Mutating a minibinder against a bacterial glyoxalase-like domain-containing protein

Target sequence: MANAVTQFQILSKDPERTAKFYSHLFWSIDSNNALGYRQIRTGSKDGIQGGIWPAPPQAPNFVQLFVSVQNVKEAIQSAEKLGARVIIPATVLPEGDEMAVLLDPEGMSFAIWGSRQN

Starting binder, 82 residues: MTKLEMIKQLRLVLEVLDNTPGPAVYAPSLLYFVPDYVREVSPRLDKFLAEFAKELFAAEDPKKVIRKYLKKLDKIEKEENN

The site on this glyoxalase-like protein is built mostly from strands, which present hydrophobic side chains such as Leu11, Trp53, Phe66, Ile87, Ile88 and Met99. Target loops add Asn32 to Leu35, Tyr37, Pro94 and Glu95. The binder meets this surface mainly with helix 2, supported by helices 1 and 3.

Every structure and outcome here is computed, and none has been confirmed by experiment. Each step is compared with the working design, meaning the best so far. Mutations always refer to the binder.

1. Q: Does predicted binding survive S29A and F57I intact? Ser29 in helix 2 touches target Phe66, and Phe57 in helix 3 rests on target Trp53 and Pro54. A: No, it weakens sharply, and no reliable bound pose emerges. Losing an aromatic partner for Trp53 may matter, but the two mutations cannot be separated.

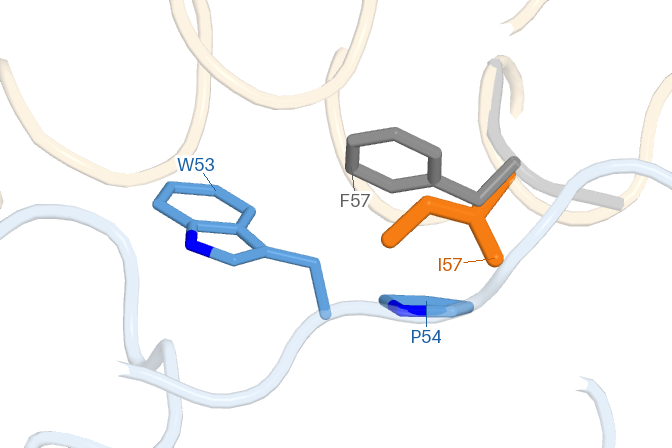
F57I overlaid on the earlier pose near target Trp53 and Pro54, with the old side chain gray, the new one orange and target residues blue. Throughout, dashed lines are the polar contacts of just the one model drawn; a bond that most other predictions lack is treated as absent in the text.

2. Q: Is binding enhanced by Y26K with V38I, both in helix 2? Tyr26 lies against target Ile87, Ile88 and Val101, while Val38 only grazes target Ala34. A: No, predicted binding is greatly diminished, and the binder's placement becomes uncertain. A charged lysine probably suits that hydrophobic patch poorly, though V38I may contribute.

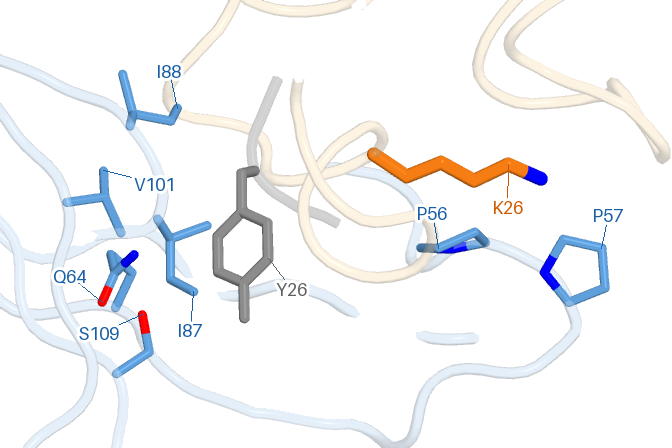
Y26K overlaid on the earlier pose, near target Ile87, Ile88 and Val101.

3. Q: D36V with E60H: keep or toss? Asp36 in helix 2 touches target Asn33 and hydrogen-bonds to the backbone of target Ala34; Glu60, in a loop, has no consistent contact. A: Toss; predicted binding worsens greatly, leaving no dependable pose. Valine's side chain cannot make that hydrogen bond, which is one possible cause, but neither mutation is tested alone.

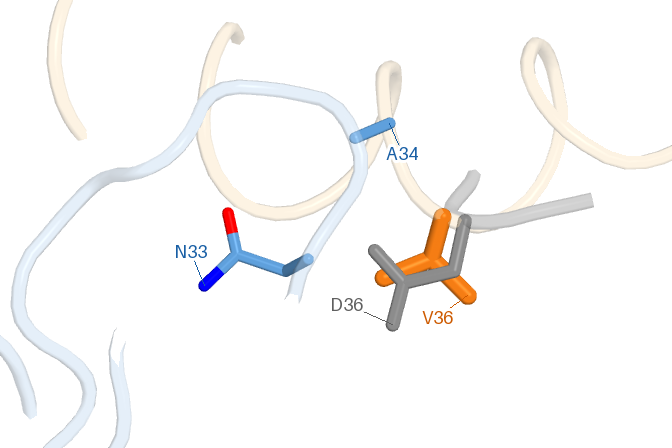
D36V overlaid on the earlier pose, beside target Asn33 and Ala34.

4. Q: How does binding shift, if at all, with F33G? Phe33 in helix 2 nestles among target Phe66, Leu93, Met99 and Trp113. A: It shifts far downward in the prediction, with no convincing complex. Glycine likely leaves this hydrophobic pocket empty and may also loosen the helix.

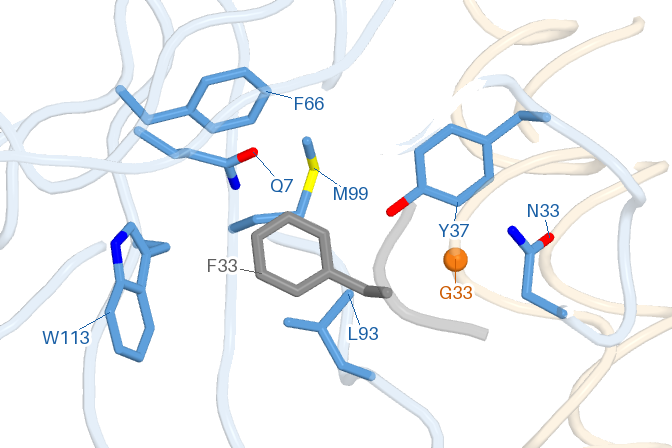
F33G overlaid on the earlier pose, among target Phe66, Leu93, Met99 and Trp113.

5. Q: Is L49I something I'd regret ordering? Leu49 in helix 3 leans on target Leu35. A: Probably; predicted binding gets much worse, and the pose is unreliable. Isoleucine branches closer to the backbone and may disturb helix packing, but the contacts alone do not explain so large a loss.

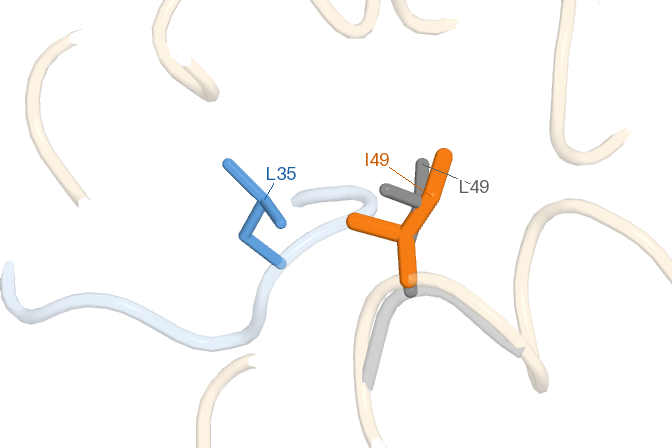
L49I overlaid on the earlier pose, next to target Leu35.

6. Q: Would L12F with P28S improve, impair or maintain binding? Leu12 in helix 1 meets target Thr91, and Pro28 in helix 2 fits against target Leu11 and Trp53. A: The pair is predicted to impair it severely, with no trustworthy pose. Serine may lose proline's nonpolar fit, phenylalanine may crowd its neighbours, or both.

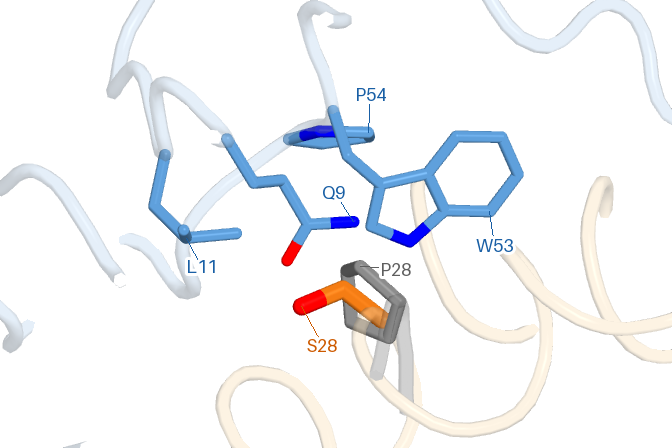
P28S with target Gln9, Leu11, Trp53 and Pro54.

7. Q: Does binding come through T20V and D46Y intact? Thr20, in a loop, brushes target Ile87 and Ile88, and Asp46 in helix 3 just reaches target Ala34. A: Yes, and it is predicted to improve. Val20 packs against both isoleucines, while Tyr46 contacts target Ala34 and Leu35 and hydrogen-bonds to the Ala34 backbone. Elsewhere, binder Gln9 gains a hydrogen bond to the target Val92 backbone, while binder Asp36 and Arg39 lose their bonds to the target. Added nonpolar packing at either mutated position could explain the gain. Both mutations enter the working design.

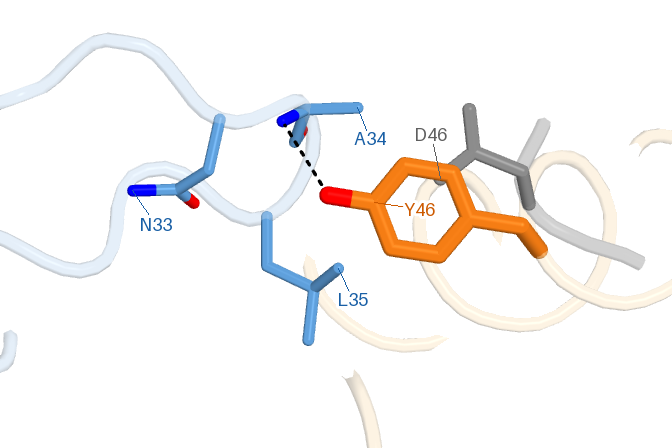
D46Y with target Asn33, Ala34 and Leu35.

8. Q: Does Y37P enhance binding? Binder Tyr37 in helix 2 lies on target Pro94 and Glu95 and hydrogen-bonds to the latter. A: No, predicted binding is essentially unaltered. Proline touches both residues without the hydrogen bond, and binder Met6 now reaches Pro94, so the bond seems dispensable. The working design keeps tyrosine.

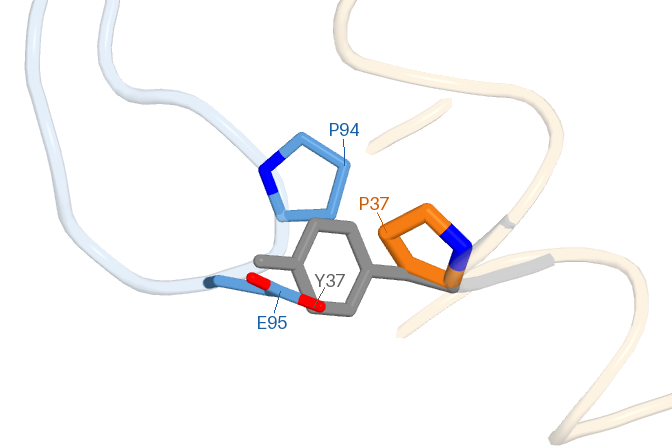
Y37P with target Pro94 and Glu95.

9. Q: Y26W with L31F: keep or toss? In helix 2, Tyr26 covers target Ile87, Ile88 and Val101, and Leu31 touches target Trp53. A: Toss; modelled binding worsens greatly. Trp26 retains those partners and adds target Phe62 and Ser109, while Phe31 stays on Trp53. These contacts do not explain the loss, although the extra bulk might strain the fit.

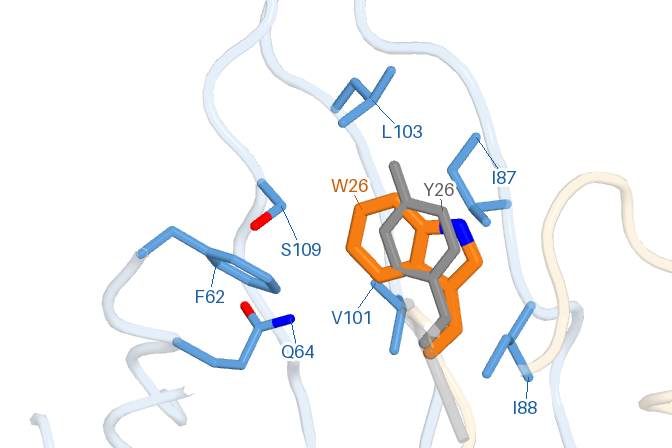
Y26W with target Phe62, Ile87, Ile88, Val101 and Ser109.

10. Q: Can you tell me how binding shifts, if at all, with A50G? Ala50 in helix 3 sits against target Ala34 and Leu35. A: It doesn't shift appreciably in the prediction. Glycine only skims them, and binder Tyr46 loses touch with Leu35, suggesting that this packing contributes little. Alanine stays.

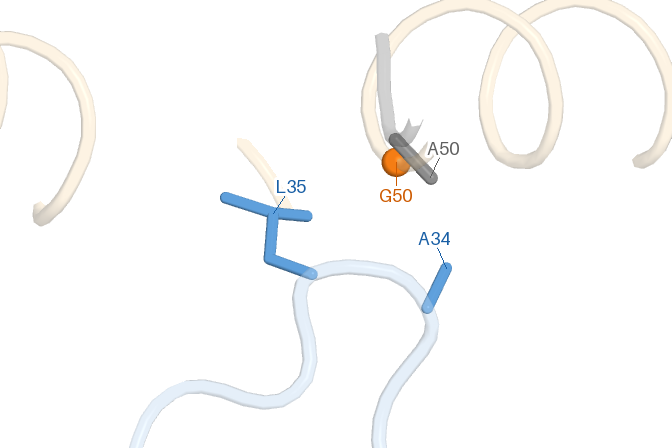
A50G with target Ala34 and Leu35.

11. Q: Would I regret ordering Y32G with Y37K? In helix 2, Tyr32 contacts target Gln7 and Gln9, and binder Tyr37 engages target Pro94 and Glu95. A: Probably; predicted binding gets worse. Gly32 merely grazes target Trp53, and Lys37 keeps only Pro94. Since position 37 tolerates proline, losing the ring at 32 is the likelier cause, though it is not isolated.

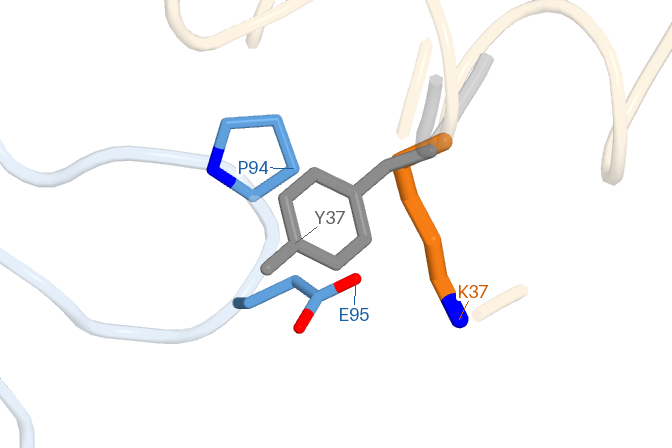
Y37K with target Pro94 and Glu95.

12. Q: Is Q9T likely to improve, impair or maintain binding? Binder Gln9 in helix 1 touches target Pro94 and hydrogen-bonds to the target Val92 backbone. A: It is expected to impair binding. Threonine keeps the Pro94 contact but loses the bond, probably because it is too short to reach.

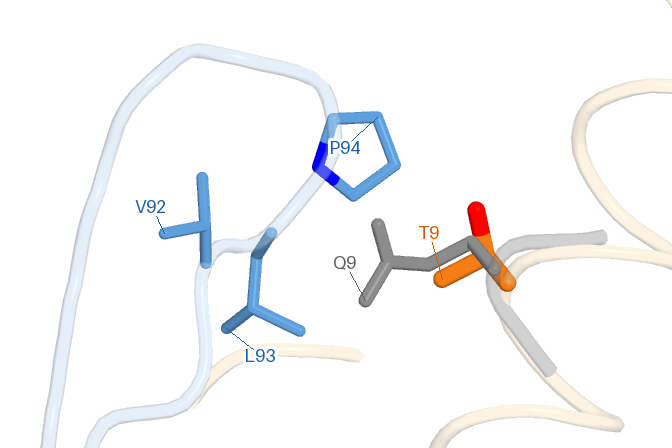
Q9T with target Val92, Leu93 and Pro94.

13. Q: Does binding survive P28W intact? Pro28 in helix 2 tucks against target Leu11 and Trp53. A: No, it is predicted to weaken drastically, and the binder finds no clear placement. A space suited to proline's compact ring probably cannot hold tryptophan.

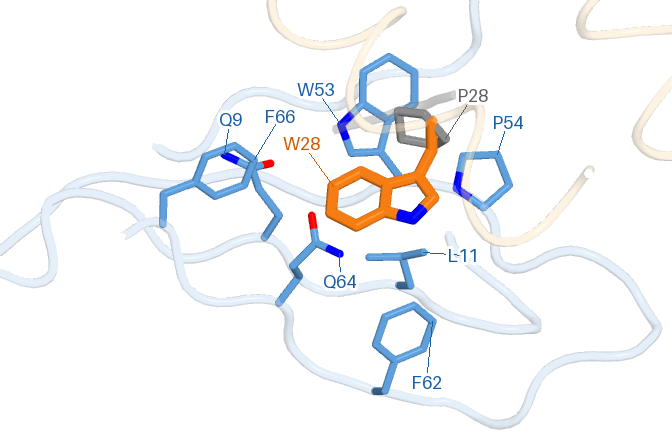
P28W with target Leu11, Trp53, Phe62 and Phe66.

14. Q: Is binding enhanced by Y26S? Tyr26 in helix 2 spans target Ile87, Ile88 and Val101. A: No, computed binding is greatly diminished, with no credible pose. Small, polar serine presumably cannot cover the hydrophobic patch as the ring does.

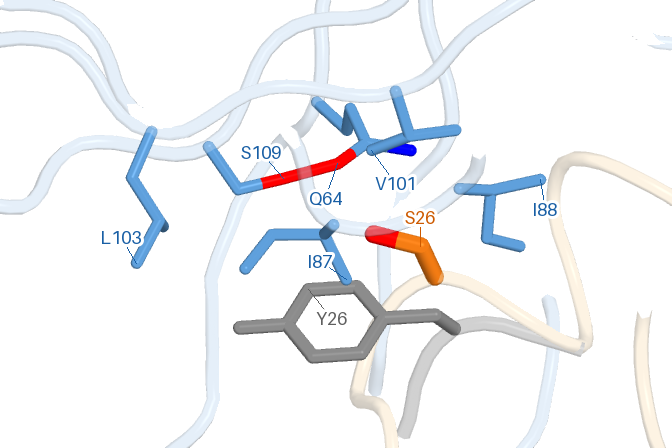
Y26S with target Ile87, Ile88 and Val101.

15. Q: F57W: keep or toss? Phe57 in helix 3 rests on target Trp53 and Pro54. A: Either; predicted binding is about the same. Tryptophan preserves both contacts and adds a hydrogen bond to the target Leu35 backbone, while binder Ala50 loses contact with that leucine. Either aromatic ring appears to serve, and phenylalanine stays.

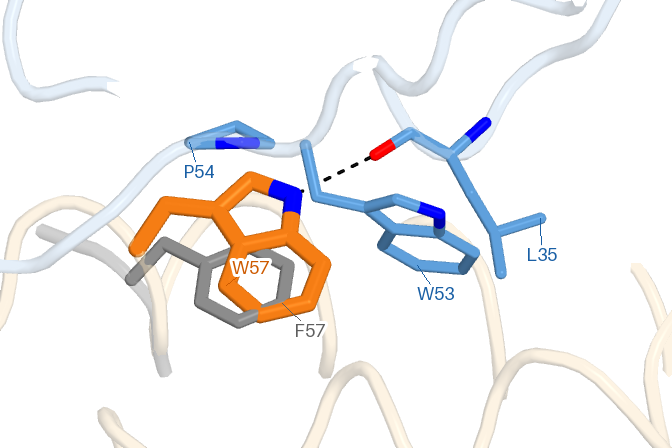
F57W with target Leu35, Trp53 and Pro54.

16. Q: How, if at all, does binding shift with Y26D and S29E? In helix 2, Tyr26 covers target Ile87, Ile88 and Val101, while Ser29 touches target Phe66 and hydrogen-bonds to target Gln64. A: It is predicted to shift steeply downward, and no reliable complex forms. Burying acidic groups against a mostly nonpolar surface is likely costly, though each mutation's share is unknown.

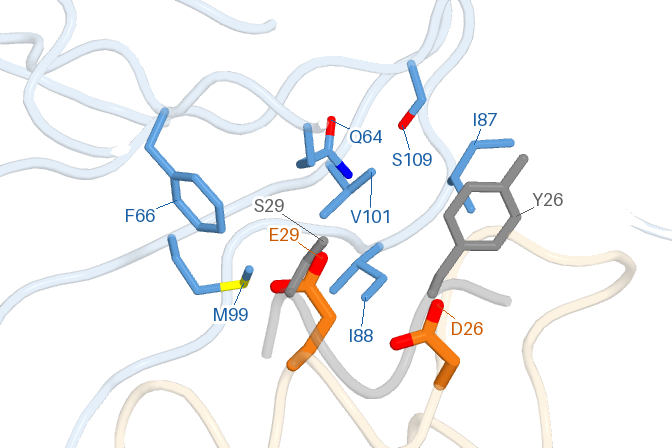
S29E and Y26D overlaid on the earlier pose, near target Gln64, Phe66, Ile87 and Ile88.

17. Q: Is P28W with Y46M an order I'd regret? Pro28 in helix 2 meets target Leu11 and Trp53; Tyr46 in helix 3 contacts target Ala34 and Leu35, bonding to the Ala34 backbone. A: Probably; predicted binding gets far worse, and the pose is uncertain. P28W does comparable harm alone, so this says little about methionine at 46.

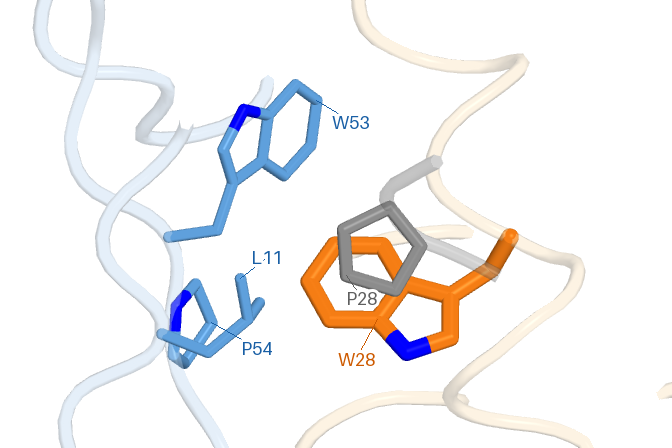
P28W overlaid on the earlier pose, beside target Leu11, Trp53 and Pro54.

18. Q: Would you expect P35M to improve, impair or maintain binding? Binder Pro35 in helix 2 touches target Leu35. A: It is predicted to improve binding. Methionine keeps that contact and extends to target Tyr37 and Trp53, while binder Leu31 gains target Leu35 and binder Val34 gains target Pro94. The flexible nonpolar chain probably fills spare room, and removing proline may relax the helix. P35M joins the working design.

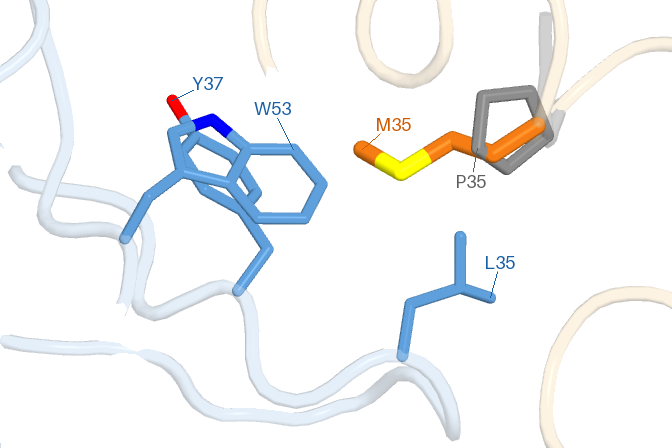
P35M with target Leu35, Tyr37 and Trp53.

19. Q: Does binding survive L31F and V34I intact? In helix 2, Leu31 touches target Leu35, and Val34 touches target Pro94. A: Yes, predicted binding is intact and about the same. Phe31 adds target Trp53, and Ile34 stays on Pro94. This tolerance hints that Y26W causes the loss in step 9, although the surrounding sequence differs. Neither mutation is carried forward.

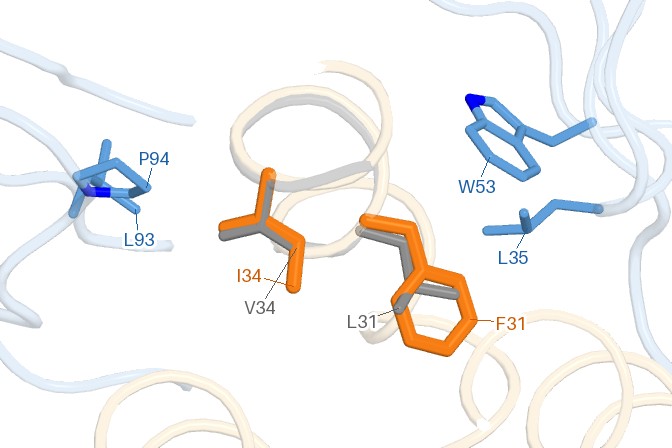
L31F and V34I with target Leu35, Trp53, Leu93 and Pro94.

The best design carries T20V, P35M and D46Y. It is predicted to bind far better than the starting binder, and its interface is modelled with confidence.

Final sequence: MTKLEMIKQLRLVLEVLDNVPGPAVYAPSLLYFVMDYVREVSPRLYKFLAEFAKELFAAEDPKKVIRKYLKKLDKIEKEENN

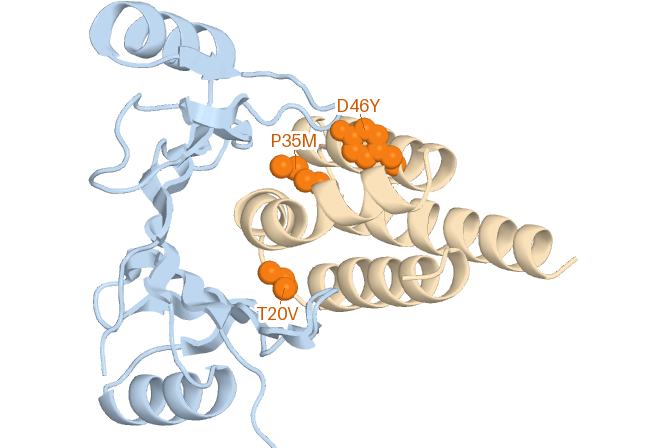
The final complex, with the target pale blue, the binder pale orange and the side chains that differ from the start as orange spheres.

What does this target want from a binder? The predictions favor a largely hydrophobic helix 2 fitted closely to the target's strands. That means Tyr26 over target Ile87, Ile88 and Val101, compact Pro28 against target Leu11 and Trp53, and aromatic Phe33 among target Phe66, Leu93, Met99 and Trp113. At binder position 35, they favor methionine, long enough to reach target Tyr37 and Trp53.

Around that core, they favor binder Gln9 for its reach to the target backbone, Val20 and Tyr46 as a pair, and leucine at 49. Aromatic rings at binder positions 32 and 57 and a small serine at 29 also look worth keeping, though the losses there come from paired mutations. Binder positions 31, 34, 37 and 50 accept some change without gain.

The predictions argue against stripping the ring from binder position 26 or 33, putting bulk at 28, shortening 9 or using isoleucine at 49. Charge at 26 or 29 and tryptophan at 26 are probably best avoided too. Extra contacts alone do not ensure better predicted binding.